A phenylalanine on a beta strand of the target, a bacterial DUF7352 domain-containing protein, lies against all three CDR loops of the starting nanobody.

Target sequence: MKVVWKYELNKRGIVFAKMPLGAEILSIQAQNNVPCIWALVDPEAELTDRAFETLATGEKVEDDNRRKYIGTYQMYGGEFVFHCFELLKK

Starting nanobody: EVQLVESGGGLVQPGGSLRLSCTASGMSSNNYNMGWYRQAPGNQRELAATISSSGWTDYADSVKGRFTISRDKNTVYLQMNSLKPEDTAVYYCHLNSILPNRRASDYWGQGTQVTVSS

Structure prediction before any mutation:
């Protein structure tokens, strides 16, 4: 059985979230100016760390093949635009 | 209630070393990240180092190669080597968790002063 879970991200830069093993990242959006990731998960699977990096438009992105693009979202009516990547371990 | 108890700050000469420690209590699990932020007078609080529950680390560019973060369960350590006057700041232990379907949690220690001066 799979369900959609929400993860509130509370800061820019690199953050770590505990997700069930095999979680599929569906989207990132701002909900009431809180950046949130929604993931399709098996709630019975063991939790593991997933890492996400949030960058503003124009910020440097390391070219080390460790980043998978998740999505772009706007905050405060479009005043700020951020891009989220999943950071792969290694 | 979550508590963070810091120790290890002090006065040290340039080139010296200090080791900070912080022990967390009141958490129901080990599913949290710990780290150190620092704030010099007149500056914003900035990340120095962070470590996840599985040992994944990240460092500010200004401390890479000089600082090492490590963790033993609910205690986090920051080994600070080759200290410079620019490292003078209040160092805050930080605990953060991002768990499903919950607000992100965010806790701070009282801060410990590190002063690097001749």
């Amino acid at each position: 059985m799979k369900v959609v879970w929400k993860y509130e991200l509370n800061k820019r830069g690199i953050v770590f979230a505990k997700m069930p093993l095999g979680a599929e990242i569906l989207s990132i959006q701002a909900q009431n100016n809180v950046p949130c990731i929604w993931a399709l998960v098996d709630p019975e699977a063991e939790l593991t760390d997933r890492a996400f990096e949030t960058l503003a438009t124009g910020e440097k992105v390391e070219d080390d093949n460790r980043r998978k693009y998740i999505g772009t979202y706007q905050m405060y009516g479009g005043e700020f635009v951020f891009h989220c990547f999943e950071l792969l371990k290694k | 209630e979550v508590q963070l108890v810091e120790s290890g700050g002090g006065l040290v000469q340039p080139g010296g070393s200090l080791r900070l420690s912080c022990t967390a209590s009141g958490m129901s699990s080990n599913n949290y990240n710990m780290g150190w932020y620092r704030q010099a007078p007149g500056n914003q609080r900035e990340l120095a180092a962070t470590i996840s529950s599985s040992g994944w680390t990240d460092y500010a560019d200004s401390v890479k190669g000089r600082f090492t973060i490590s963790r033993d369960k609910n205690t986090v350590y920051l080994q600070m080597n080759s200290l410079k006057p620019e490292d003078t700041a209040v160092y805050y232990c930080h605990l953060n968790s991002i768990l499903p379907n919950r607000r992100a949690s965010d806790y701070w220690g009282q801060g410990t002063q590190v002063t690097v001066s001749s």

That phenylalanine is target F16. Around it, the binder's CDR1 meets target K18, CDR2 reaches target D49 and L87 to K89, and CDR3 runs along target W5 to K11. Numbering is sequential along each chain and follows no antibody scheme.

Each candidate mutates the reference, the best binder design so far. All structures and binding outcomes here are computed estimates, and none has been measured.

## Candidate 1: R103I + A104L

Can R103I + A104L out-bind the starting reference?

Result: No, it is predicted to fall far short. In the reference's CDR3, R103 grazes target E8 and A104 rests on target N10. The candidate cannot be placed reliably on the target. Bulky hydrophobic groups may suit this polar patch poorly, but neither mutation can be blamed alone.

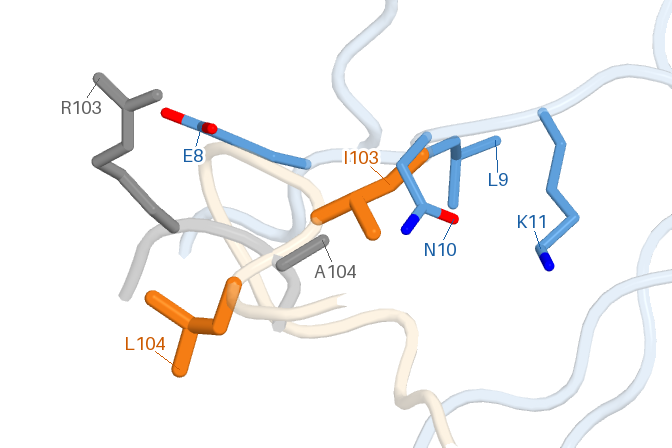
R103I + A104L laid onto the reference pose near target E8, N10 and K11, with old side chains gray, new ones orange and target residues blue. Here and below, any dashes link polar atoms that lie close in one sampled model; the text follows the consensus of the predictions, so the two can differ.

## Candidate 2: P100N + D106A

The budget covers only candidates that improve binding. Does P100N + D106A qualify?

Result: It doesn't; predicted binding drops sharply. These CDR3 mutations remove a proline lying against target W5 and Y7 and a carboxylate that forms a salt bridge with target K11. No dependable binding arrangement emerges, and either loss could be responsible.

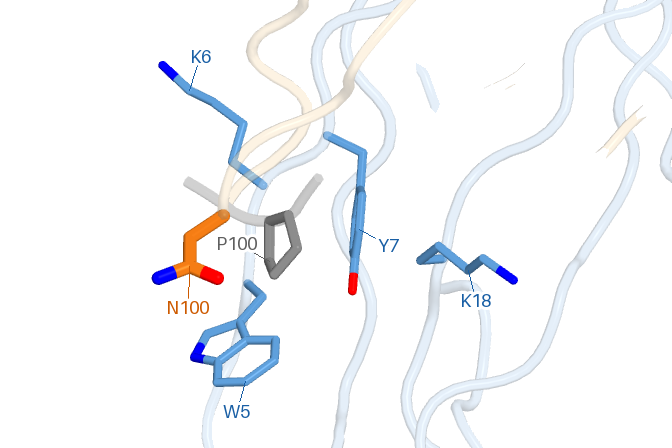
P100N laid onto the reference pose beside target W5 and Y7.

## Candidate 3: N31D + N33W

Does N31D + N33W bind more tightly than the reference?

Result: No, it is predicted to bind about as tightly. In CDR1, D31 touches target K18 as N31 does. W33 trades the asparagine's hydrogen bond to the target F16 backbone for contact with target V15, while still touching F16. Gain and loss may cancel.

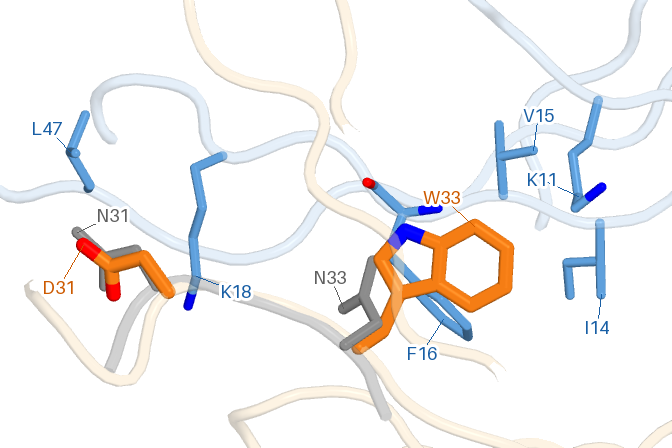
N31D + N33W with target V15, F16 and K18.

## Candidate 4: S52M + D58F

Can S52M + D58F, both in CDR2, out-bind the reference?

Result: No, the prediction is a tie. Where D58 only brushes target I14, F58 settles against target I14 and L87. M52 touches target F16 and D49 but lacks the serine's hydrogen bond to D49. Binder N33 and S54 each lose a hydrogen bond too, and binder W56 leaves target F16. These losses may offset the new packing.

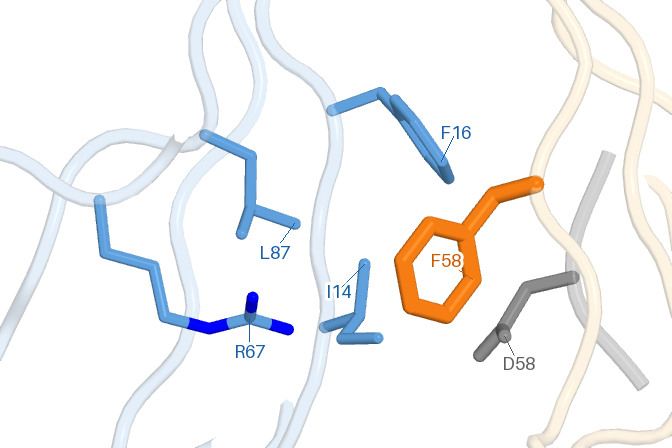
D58F with target I14, F16 and L87.

## Candidate 5: N31L

If only stronger binders make the budget, does N31L qualify?

Result: It doesn't; computed binding is flat. Leucine at this CDR1 position leans on target K18, as asparagine and aspartate do. The contact seems fairly indifferent to polarity.

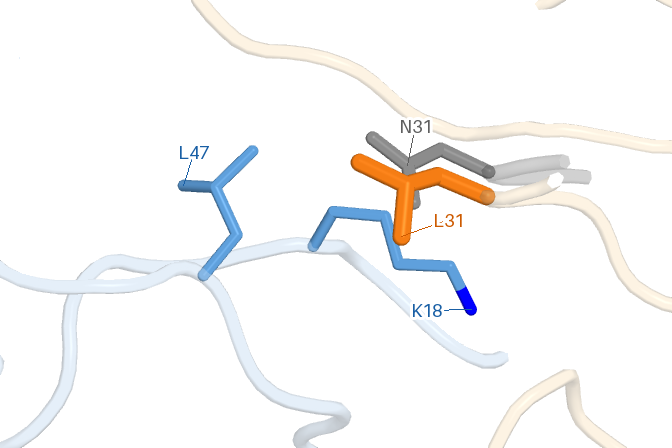
N31L beside target K18 and L47.

## Candidate 6: S54M

Does S54M hold the target more tightly than the reference does?

Result: No, about equally tightly in the model. This CDR2 residue keeps its backbone hydrogen bond to target D49 and loses the one from its hydroxyl. Methionine instead lies against target T48 and D49, apparently an even exchange.

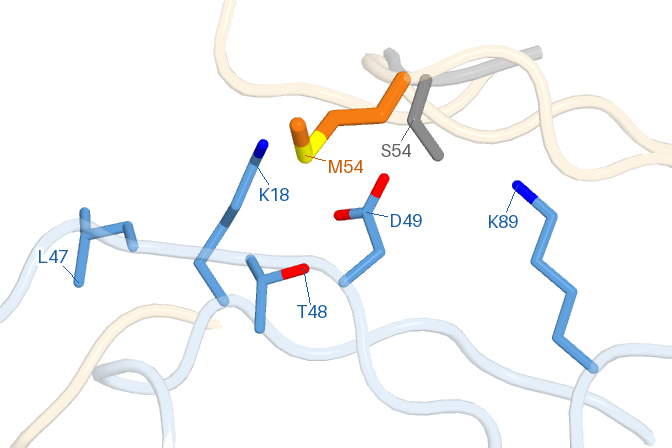
S54M beside target T48 and D49.

## Candidate 7: I98W

Can I98W out-bind the reference?

Result: No, its predicted binding is far weaker. I98 in CDR3 nestles among target Y7, L9, V15, F16 and A17, and its backbone hydrogen-bonds to that of target K18. With tryptophan, the model finds no convincing complex. The indole is probably too large for this hydrophobic niche.

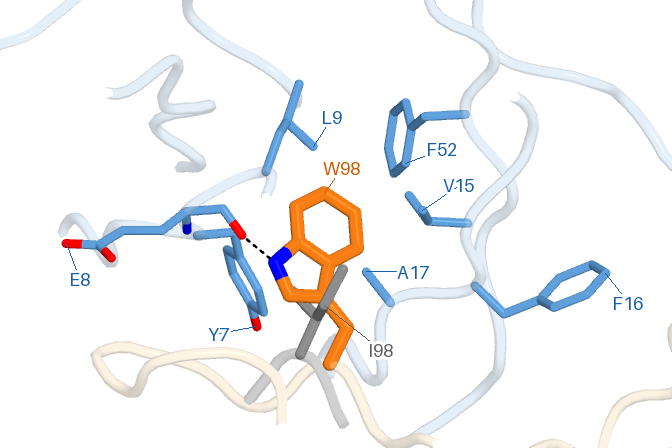
I98W with target Y7, L9, V15, F16 and A17.

## Candidate 8: W56E + R102K

Does W56E + R102K earn a place in a budget reserved for improved binding?

Result: It doesn't; expected binding falls steeply. W56 in CDR2 spreads over target F16, A51, L87, L88 and K89, whereas R102 in CDR3 hardly reaches target E8. The candidate's placement is uncertain. Exchanging the broad ring for a carboxylate is the likelier cause, though the pair does not isolate it.

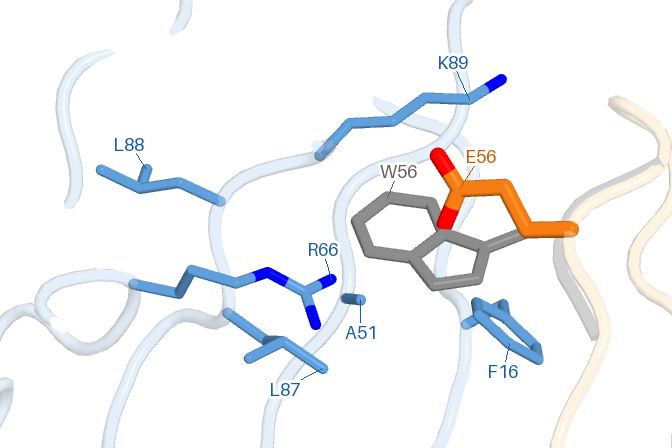
W56E laid onto the reference pose near target F16, A51, L87 and K89.

## Candidate 9: N101W

Does N101W bind more tightly than the reference?

Result: No, it is predicted to bind less tightly. N101 in CDR3 touches target W5 and hydrogen-bonds to the target K6 backbone through both its backbone and its side chain. The candidate has no trustworthy pose, so the lost amide is only a possible explanation.

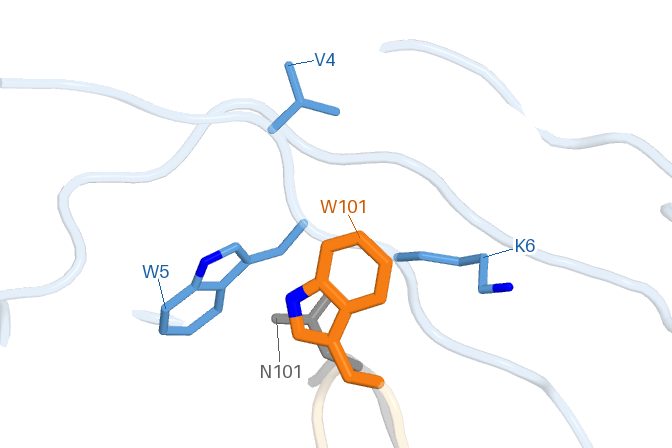
N101W with target V4, W5 and K6.

## Candidate 10: S105R

Can S105R out-bind the reference?

Result: No, the two are level in predicted binding. Serine and arginine at this CDR3 position both make only glancing contact with target N10, and the added charge appears to find no partner.

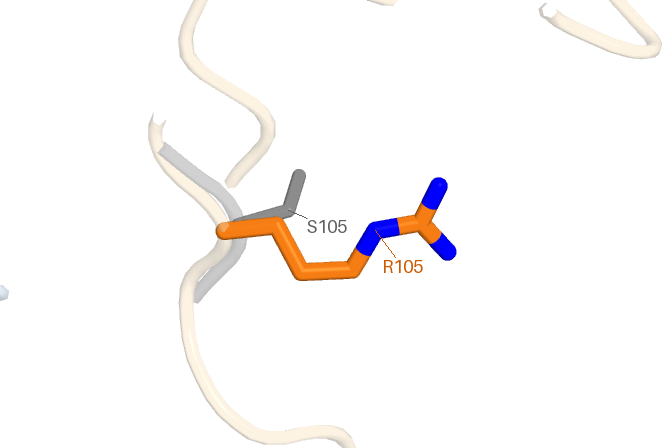
S105R, with no target residue close enough to be drawn.

## Candidate 11: D58I

With funds only for better binders, does D58I qualify?

Result: It qualifies; predicted binding rises greatly, and it becomes the reference. D58 in CDR2 scarcely meets target I14, but I58 fits against target I14, F16 and L87. Binder L47 also gains contact with target I14, and binder W56 with target R50. The gain survives the loss of binder N33's hydrogen bond and a like-charge approach between binder K64 and target R66.

Isoleucine probably helps by covering a hydrophobic patch that suits a carboxylate poorly. Phenylalanine reaches this patch in candidate 4 yet only ties, perhaps because of its shape or the accompanying S52M.

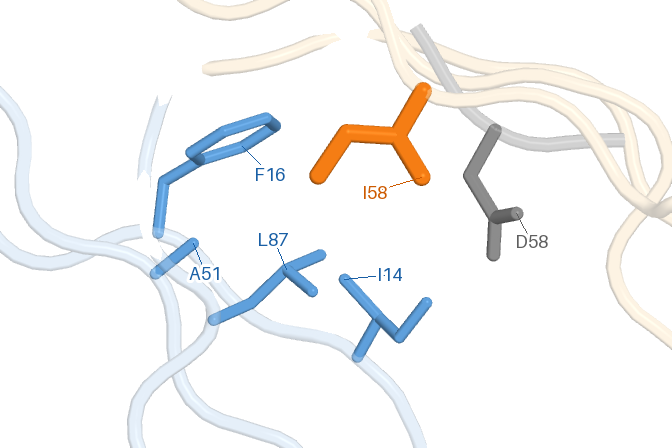
D58I with target I14, F16 and L87.

## Candidate 12: W56H

Does W56H bind more tightly than the reference, which now carries I58?

Result: No, far less tightly by prediction. Binder W56 spans target F16, D49 to A51 and L87 to K89, of which histidine retains only F16 and K89. Binder N33 regains its hydrogen bond, but that seems poor compensation for the surface the smaller ring leaves uncovered.

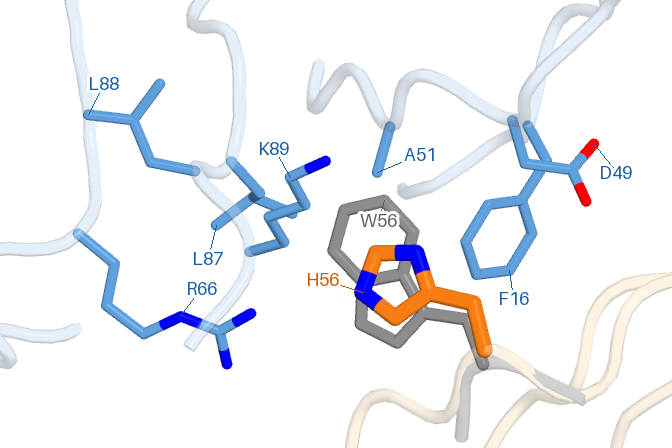
W56H with target F16, A51, L87 and K89.

## Candidate 13: W56D

Can W56D out-bind the reference?

Result: No, it falls short in the model. As with histidine, packing shrinks to target F16 and K89 and binder N33 recovers its hydrogen bond. Aspartate also forms a salt bridge with target K89, and binder K64 no longer sits close to target R66. These charge effects may explain why the drop is smaller than with histidine.

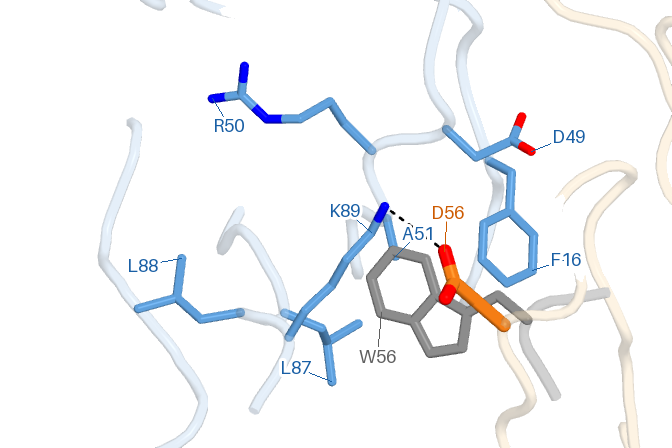
W56D with target F16, L87 and K89.

## Candidate 14: P100I

Only a gain in binding justifies the expense. Does P100I qualify?

Result: It doesn't; computed binding goes down. Isoleucine still meets target W5 and Y7, and a few contacts appear elsewhere, but binder N101 loses target W5, while binder Y37 and H94 lose a hydrogen bond and packing, respectively, with target K11. Proline's rigid ring may help position CDR3.

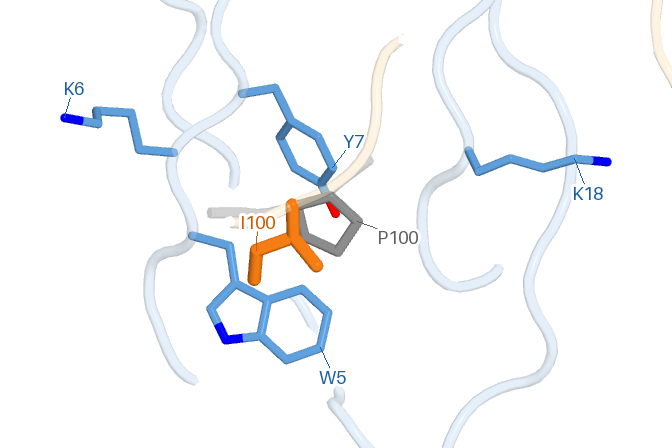
P100I beside target W5 and Y7.

## Candidate 15: S52H + W56M

Does S52H + W56M grip the target more tightly than the reference does?

Result: No, the predicted grip is much weaker. CDR2 gives up both the hydroxyl that bonds to target D49 and the indole that covers the surface around target F16 and L87. No reliable complex is found. Histidine may crowd the site, and flexible methionine may be a poor substitute for a flat ring, but their effects cannot be separated.

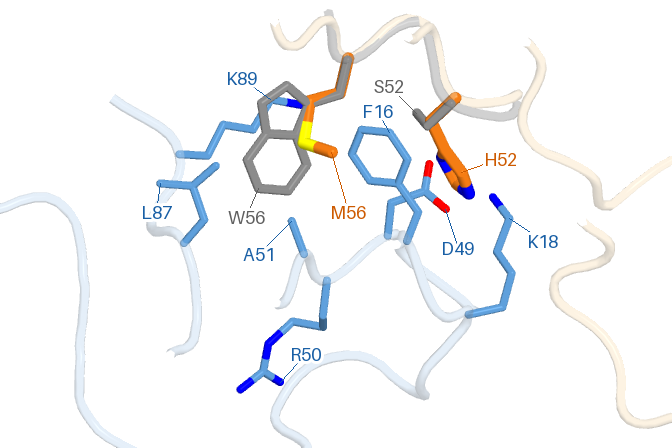
S52H + W56M laid onto the reference pose near target F16, D49 and L87.

## Candidate 16: R103P + D106E

Can R103P + D106E out-bind the reference?

Result: Yes, it is predicted to, and both CDR3 mutations join the reference. In the D58I design, binder D106 only skims target N10 and K11. The longer E106 hydrogen-bonds to N10, while binder S105 loses its backbone bond to that residue. P103, like the arginine, hardly engages target E8. Glutamate's reach, a stiffer loop from proline, or both may account for the gain.

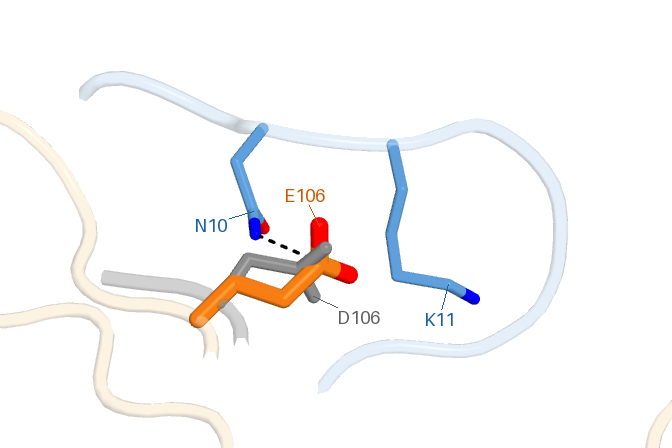
D106E beside target N10 and K11.

## Candidate 17: A104P

On a budget limited to improvements in binding, does A104P qualify?

Result: It qualifies; modelled binding goes up, making this the reference. Binder A104 touches target N10, and proline extends that contact to target E8. Binder E106 exchanges its hydrogen bond with target N10 for a salt bridge with target K11. The ring plausibly adds surface while restraining CDR3 in a suitable shape.

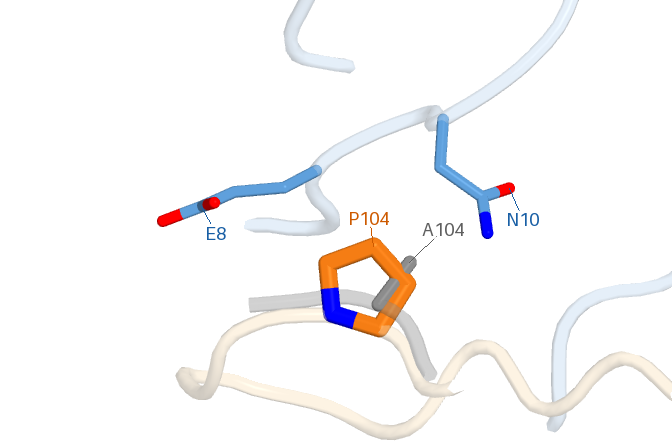
A104P beside target E8 and N10.

## Candidate 18: N101W

In this altered CDR3, does N101W give tighter binding than the reference?

Result: No, predicted binding is again weaker. Tryptophan keeps the contact with target W5 and the backbone pairing with target K6, but the side-chain hydrogen bond to K6 disappears, as does binder E106's salt bridge with target K11. Both tests suggest that a small amide serves better here than aromatic bulk.

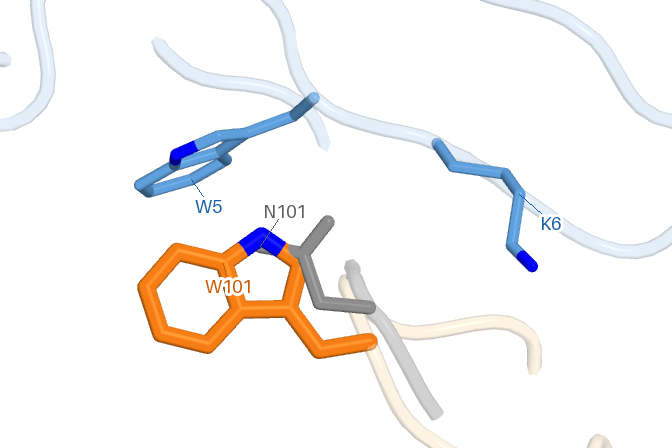
N101W beside target W5 and K6.

## The resulting design

The best design is candidate 17, which carries D58I + R103P + A104P + D106E. It is predicted to bind far better than the starting nanobody, and its interface is modelled with confidence.

Final sequence: EVQLVESGGGLVQPGGSLRLSCTASGMSSNNYNMGWYRQAPGNQRELAATISSSGWTIYADSVKGRFTISRDKNTVYLQMNSLKPEDTAVYYCHLNSILPNRPPSEYWGQGTQVTVSS

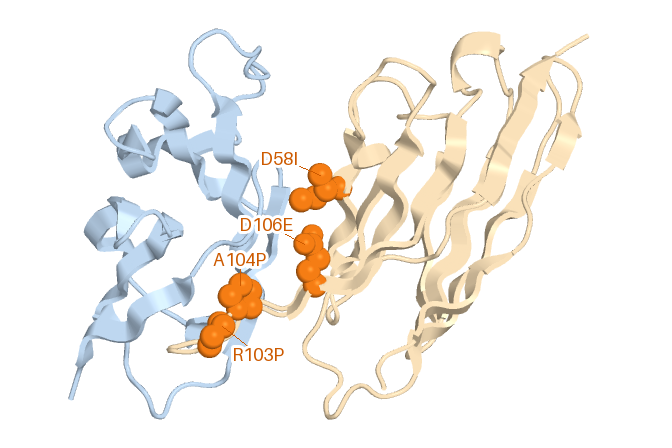
The whole final complex, with the target pale blue, the binder pale orange and the side chains that differ from the start as orange spheres.

## What this target wants

The predictions favor hydrophobic side chains fitted around target F16: a broad tryptophan at binder 56, isoleucine at 58 against target I14 and L87, and isoleucine at 98 in the niche by target Y7 and L9. Nearby, the binder's serines at 52 to 54 supply hydrogen bonds to target D49 and K18.

Along CDR3, they favor proline at 100 against target W5 and Y7, asparagine at 101 to bond with the target K6 backbone, and proline at 104 against target E8 and N10. Binder P103 and E106 are supported only as a pair, with the glutamate ultimately reaching target K11.

The mutations tried at binder 31, 54 and 105 make little predicted difference. The changes to avoid are tryptophan at binder 98 or 101, a smaller residue in place of W56, and the loss of proline at 100.